Engineer: The target is an acetolactate synthase 3 regulatory subunit domain protein from Sphingomonadales: MNDKIRIDFAMAEGAVLRVLGLIERRGYRLCAIGMTEHEDGETASMELEIAARDAGRDLAVLDRQIRRLVGIRAVARFPMPMASAA

The starting design is a 78-residue minibinder: MEEALRRLERDGPMELVERSSRGVLTVYAWKSEDGGYALLIWPRDRETRRQESRFVPAASLAEAIRLVRREVEAFGAQ

This is the structural model for those sequences.
């Protein structure tokens, strides 16, 4: 039911809020979030648990939209999609 | 940080930062689409490099302010 994603990003003013706002605007509810600053002091990870508010939401669309935001370095979904490897 | 949070309704989502010799406390605050409030509280200790984050829903702005006040006090008491 809930989707888990990890987002690696460059820490900059507004980066976290832009991601969270996009998720809500695309029809997801934020269930949990954790933050980890990396050892370089310049990047961090958000680990998110989200739930679509209605059926028919495509997580792959959200994934692509997040990747387009300034400062996003990687997006990973869990469990990892097997079919997307092709 | 508390003073800025009182303006959440007017100013919208905010990223609030408290710095000290110990490290950095970051608080992200926004109003949920469900009518409540949300806080993401992220203390980071410069000396030990310890960090932890907490996602905390709040039913009212007053509750959110009390939570942030406690976190700022705890952060400064180290």
């Amino acid at each position: 039911m809930n989707d888990k994603i990890r987002i690696d990003f460059a820490m900059a003013e507004g980066a976290v809020l832009r991601v969270l706002g996009l998720i809500e605007r695309r029809g997801y509810r934020l269930c949990a979030i954790g933050m980890t600053e990396h050892e370089d002091g310049e990047t961090a990870s958000m680990e998110l648990e989200i739930a679509a508010r209605d059926a028919g939401r495509d997580l792959a669309v959200l994934d692509r939209q997040i990747r387009r935001l300034v400062g996003i370095r990687a997006v990973a979904r869990f469990p990892m999609p097997m079919a997307s490897a092709a | 940080m508390e003073e800025a949070l009182r303006r959440l309704e007017r100013d919208g989502p905010m990223e609030l930062v408290e710095r000290s010799s110990r490290g950095v406390l970051t608080v992200y605050a926004w109003k949920s689409e469900d009518g409540g409030y949300a806080l993401l509280i992220w203390p980071r200790d410069r000396e030990t490099r310890r960090q932890e984050s907490r996602f905390v829903p709040a039913a009212s702005l007053a509750e959110a302010i009390r939570l942030v006040r406690r976190e700022v006090e705890a952060f400064g008491a180290q």

Where do they meet?

Analyst: The binder's sheet and loops cover the target's helical V16, L17, L20 and E24, its strand from R29 to E37, and nearby loops. All structures and binding changes here are computed predictions, not observations. Each mutant is compared with the parent, the best design so far.

Engineer: What happens with binder mutations P to L at position 13 and L to I at position 40?

Analyst: Predicted affinity falls sharply. L13 still meets target L17, and I40 target I33 and M35, but binder Q51 loses its backbone hydrogen bond to target E37. The retained packing doesn't explain so large a drop.

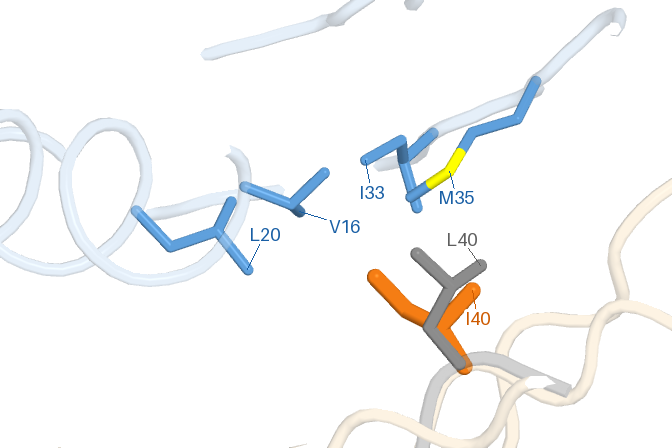
L to I at position 40 beside target V16, L20, I33 and M35, with the old side chain gray, the new orange and the target blue. Dashes in these pictures mark polar contacts in a single prediction; the description keeps to bonds found in a majority of the models.

Engineer: E to Q at position 33, with F to A at 55?

Analyst: The mutant is far inferior by the score, with no reliable pose. Binder E33 sits near the like-charged target E24, while F55 covers target L30, C31 and I33. Losing that ring plausibly outweighs any relief from repulsion.

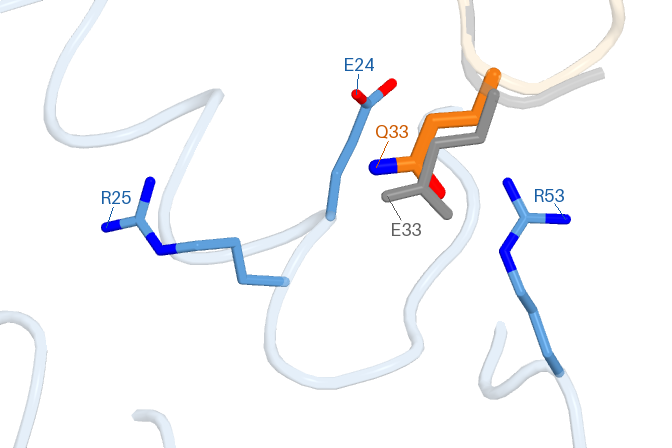
E to Q at position 33, overlaid on the parent's pose, near target E24, R25 and R53.

Engineer: D to E at position 34 and R to E at 50?

Analyst: Predicted affinity rises, and this becomes the parent. The longer E34 keeps the loop's salt bridge to target R53 and also reaches target R29. Position 50 has no lasting contact either way, though its charge reversal could contribute.

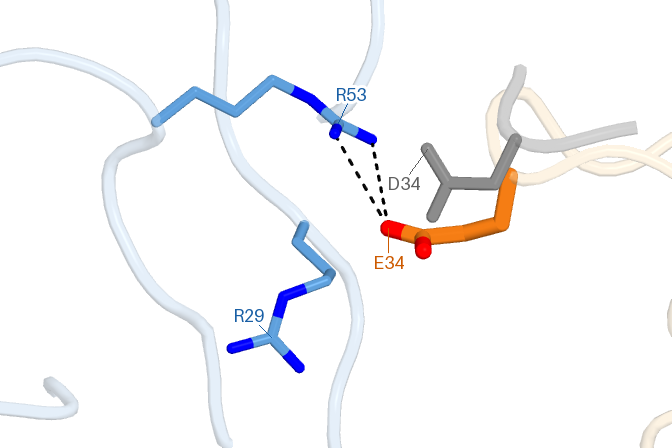
D to E at position 34, with target R29 and R53.

Engineer: Y to N at position 28, plus R to L at 44?

Analyst: It is much inferior by the score, and its placement is uncertain. The mutations remove a ring lying against target V16 and L17 and a salt bridge to target E37. Either loss could be responsible.

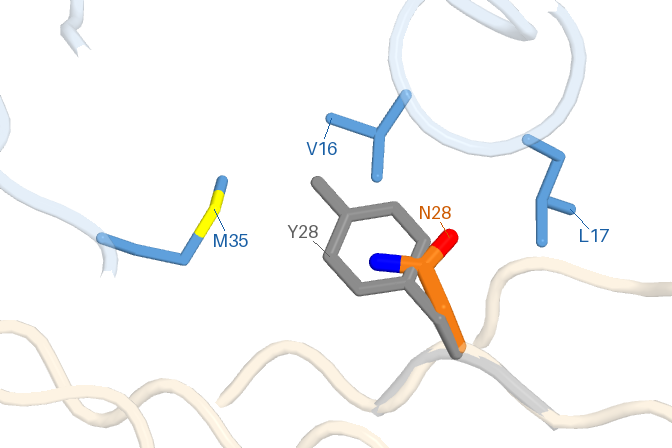
Y to N at position 28, overlaid on the parent's pose, near target V16, L17 and M35.

Engineer: T to D at position 26 and E to P at 50?

Analyst: Predicted affinity drops steeply. Neither position holds a steady contact, before or after, yet binder E15 loses its hydrogen bond to the backbone of target G14. Aspartate in a strand or proline in a loop may distort the binder.

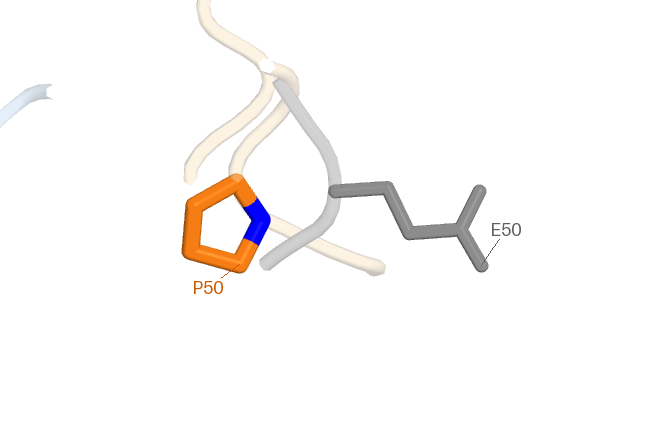
E to P at position 50, with no target residue close enough to draw.

Engineer: W to F at position 42, with R to E at 44?

Analyst: By the score it is far inferior, and no dependable pose emerges. The parent's W42 spans target M11, M35, T36 and E37. Phenylalanine offers less surface, and E44 would probably repel target E37, which arginine attracts.

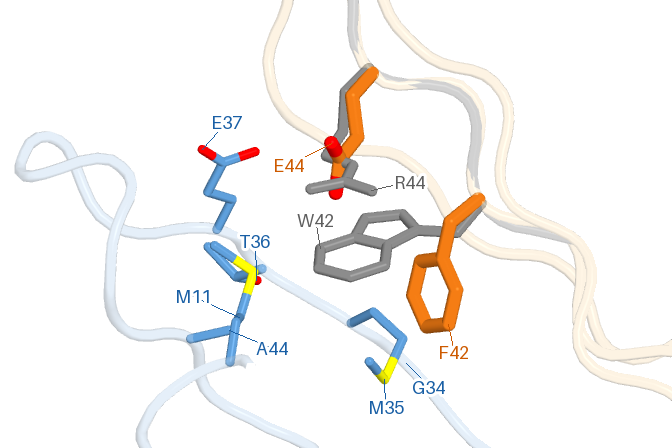
W to F at position 42 and R to E at 44, overlaid on the parent's pose, near target M11, G34 to E37 and A44.

Engineer: L to F at position 5 and E to R at 18?

Analyst: This mutant is superior by the score, so both mutations carry forward. Neither the helix position, 5, nor the strand position, 18, steadily touches the target, so contacts leave the gain unexplained.

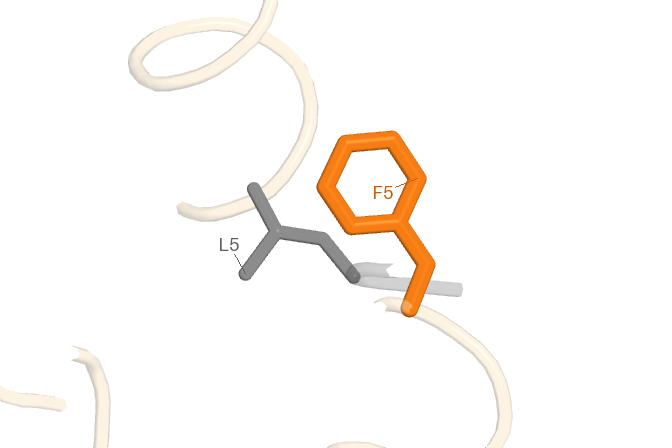
L to F at position 5, with no target residue within drawing range.

Engineer: W to M at position 42 and F to N at 55?

Analyst: There is a large fall in predicted affinity. The pose shifts, and M42 keeps only target M35 from tryptophan's broad patch. N55 trades packing along target L30 to I33 for a hydrogen bond to that isoleucine's backbone, apparently poor compensation for the lost rings.

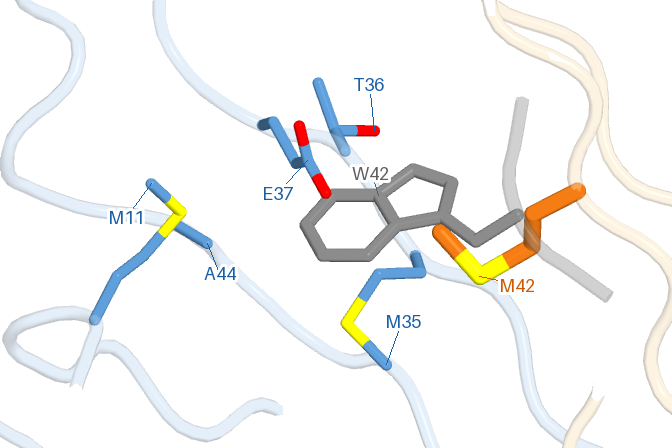
W to M at position 42, with target M11, M35, T36, E37 and A44.

Engineer: M to E at position 14, R to H at 44 and Q to R at 51?

Analyst: The combination is far inferior by the score. Position 14 only grazes target L17 either way. H44 lets go of target E37, and R51 takes over the salt bridge but loses glutamine's backbone hydrogen bond there and its packing on target T36. Relocating the charge seems insufficient.

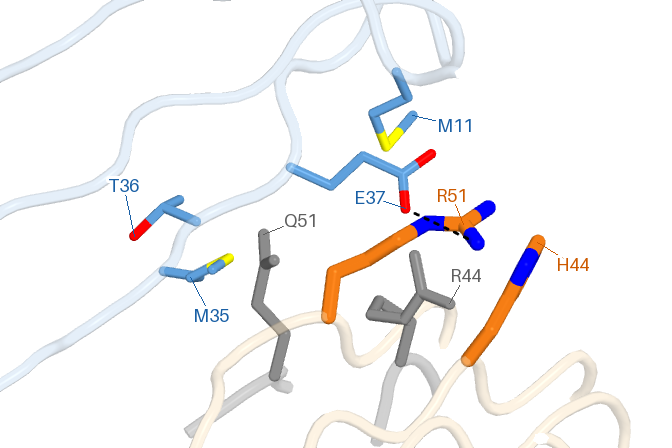
Q to R at position 51 and R to H at 44, with target M11, M35, T36 and E37.

Engineer: E to D at position 34, with L to M at 40?

Analyst: Predicted affinity falls a long way. The shorter D34 loses the parent's salt bridges to target R29 and R53, while M40 still meets target I33 and M35. Reach may matter, although aspartate does pair with target R53 in the starting design.

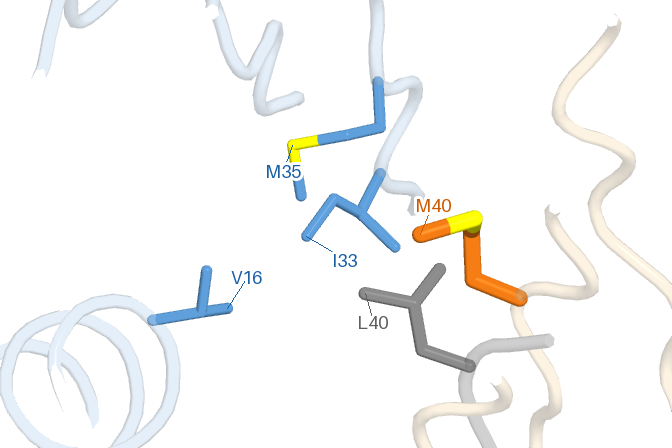
L to M at position 40, with target V16, I33 and M35.

Engineer: Q to S at position 51 and F to L at 55?

Analyst: The score rates it far inferior. S51 keeps the hydrogen bond to target E37 but loses target T36. L55 touches only target I33, where phenylalanine also covers target L30, C31 and A32. Hydrophobicity alone seems inadequate here.

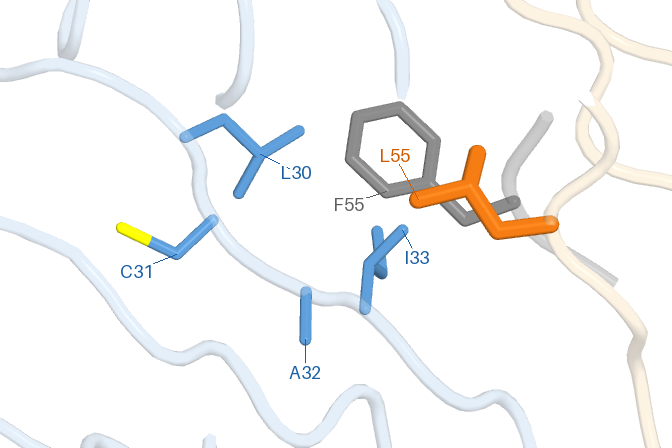
F to L at position 55, with target L30, C31, A32 and I33.

Engineer: M to Q at position 14 and E to M at 15?

Analyst: Predicted affinity falls heavily. Q14 still just brushes target L17. M15 packs against that leucine but gives up contact with target E13 and the hydrogen bond to target G14, which methionine's side chain cannot readily replace.

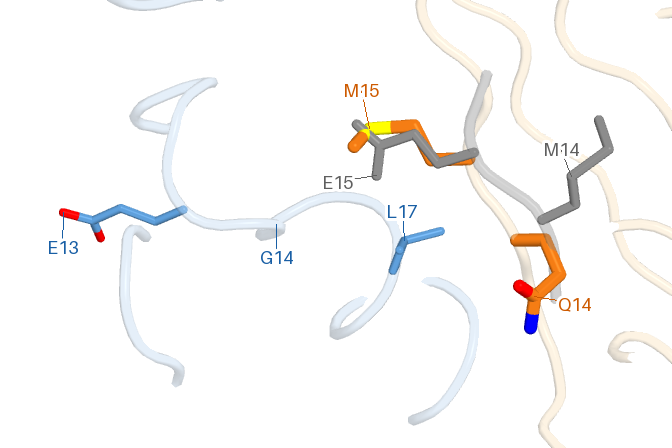
E to M at position 15 and M to Q at 14, with target E13, G14 and L17.

Engineer: E to Y at position 15, with E to K at 33?

Analyst: This pair is far inferior by the score. Y15 lies against target E13 and L17 without the bond to target G14. K33 hydrogen-bonds to the backbone of target E24, but replaces a salt bridge to target R53 with like charges. Reversing the charge may simply move the repulsion.

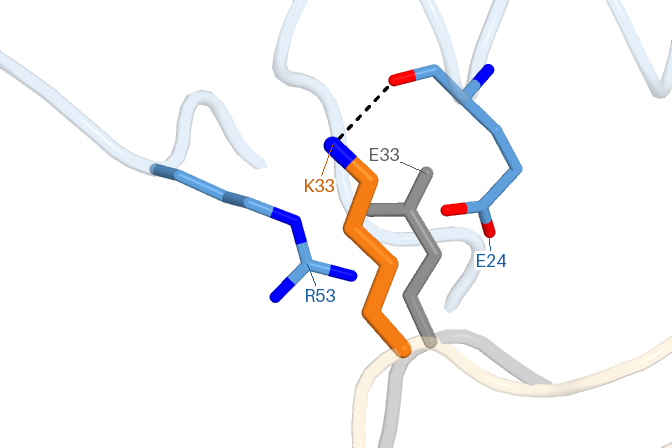
E to K at position 33, with target E24 and R53.

Engineer: E to F at position 33 and Q to H at 51?

Analyst: Predicted affinity falls sharply. F33 rests on target R53 but cannot form a salt bridge, and H51 only skims target M35 to E37, losing glutamine's hydrogen bond. Both loops give up polar attractions, a likely cost.

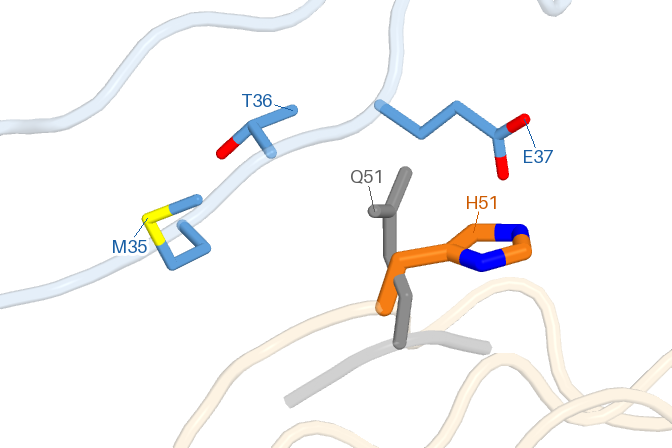
Q to H at position 51, with target M35, T36 and E37.

Engineer: P to I at position 13, Y to F at 28 and R to M at 44?

Analyst: It is much inferior by the score, without a trustworthy pose. I13 and F28 could in principle still pack near target L17, but M44 cannot pair its charge with target E37, having none. That is a plausible cause, though not isolated.

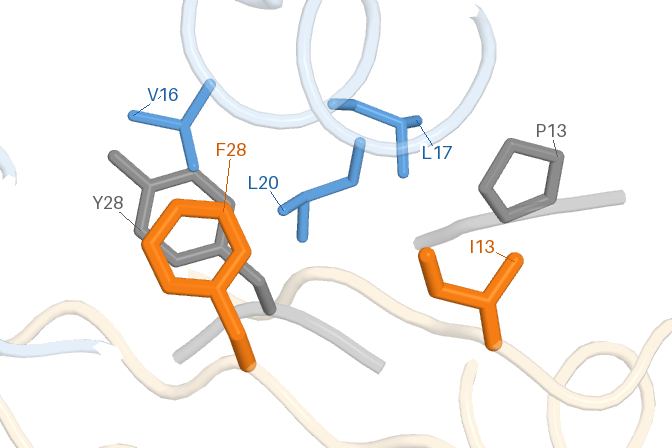
Y to F at position 28 and P to I at 13, overlaid on the parent's pose, near target V16, L17 and L20.

Engineer: P to M at position 13, I to A at 41 and R to A at 70?

Analyst: Predicted affinity rises, making this the parent. M13 packs against target L17 as proline does, and positions 41 and 70 remain without steady contacts. Binder S32 and E33 gain hydrogen bonds with target E24, and the like-charge contact there disappears. That may explain the gain, but no single mutation can claim it.

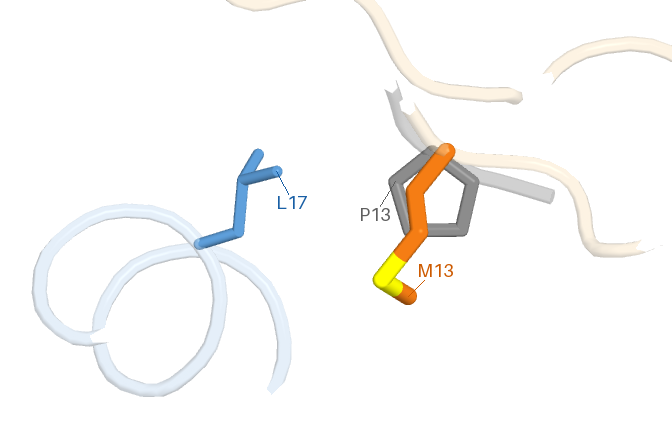
P to M at position 13, with target L17.

Engineer: Which design is best overall?

Analyst: That last mutant, which is far superior to the start by the score and has a confidently predicted interface: MEEAFRRLERDGMMELVRRSSRGVLTVYAWKSEEGGYALLAWPRDRETREQESRFVPAASLAEAIRLVRAEVEAFGAQ

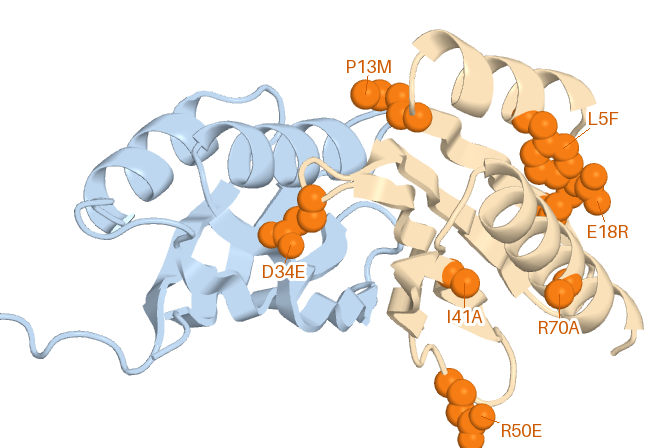
The final complex, with the target pale blue, the binder pale orange and side chains that differ from the start as orange spheres.

Engineer: What does this target want from a binder?

Analyst: The predictions favor broad aromatic cover: binder W42 on target M11, M35 to E37 and A44, F55 along target L30 to I33, and Y28 and W30 on the helix bearing target L17. Binder M13 and L40 add nonpolar packing.

Around that core, they favor binder E15, Q51 and S53 hydrogen-bonding to target backbone, S32 and E33 bonding with target E24, R44 pairing with target E37, and the long acidic E34 reaching target R29 and R53. They disfavor shrinking the rings, removing the positive charge at 44, or trading polar bonds for extra packing. Since mutations always come in groups, each preference remains an inference.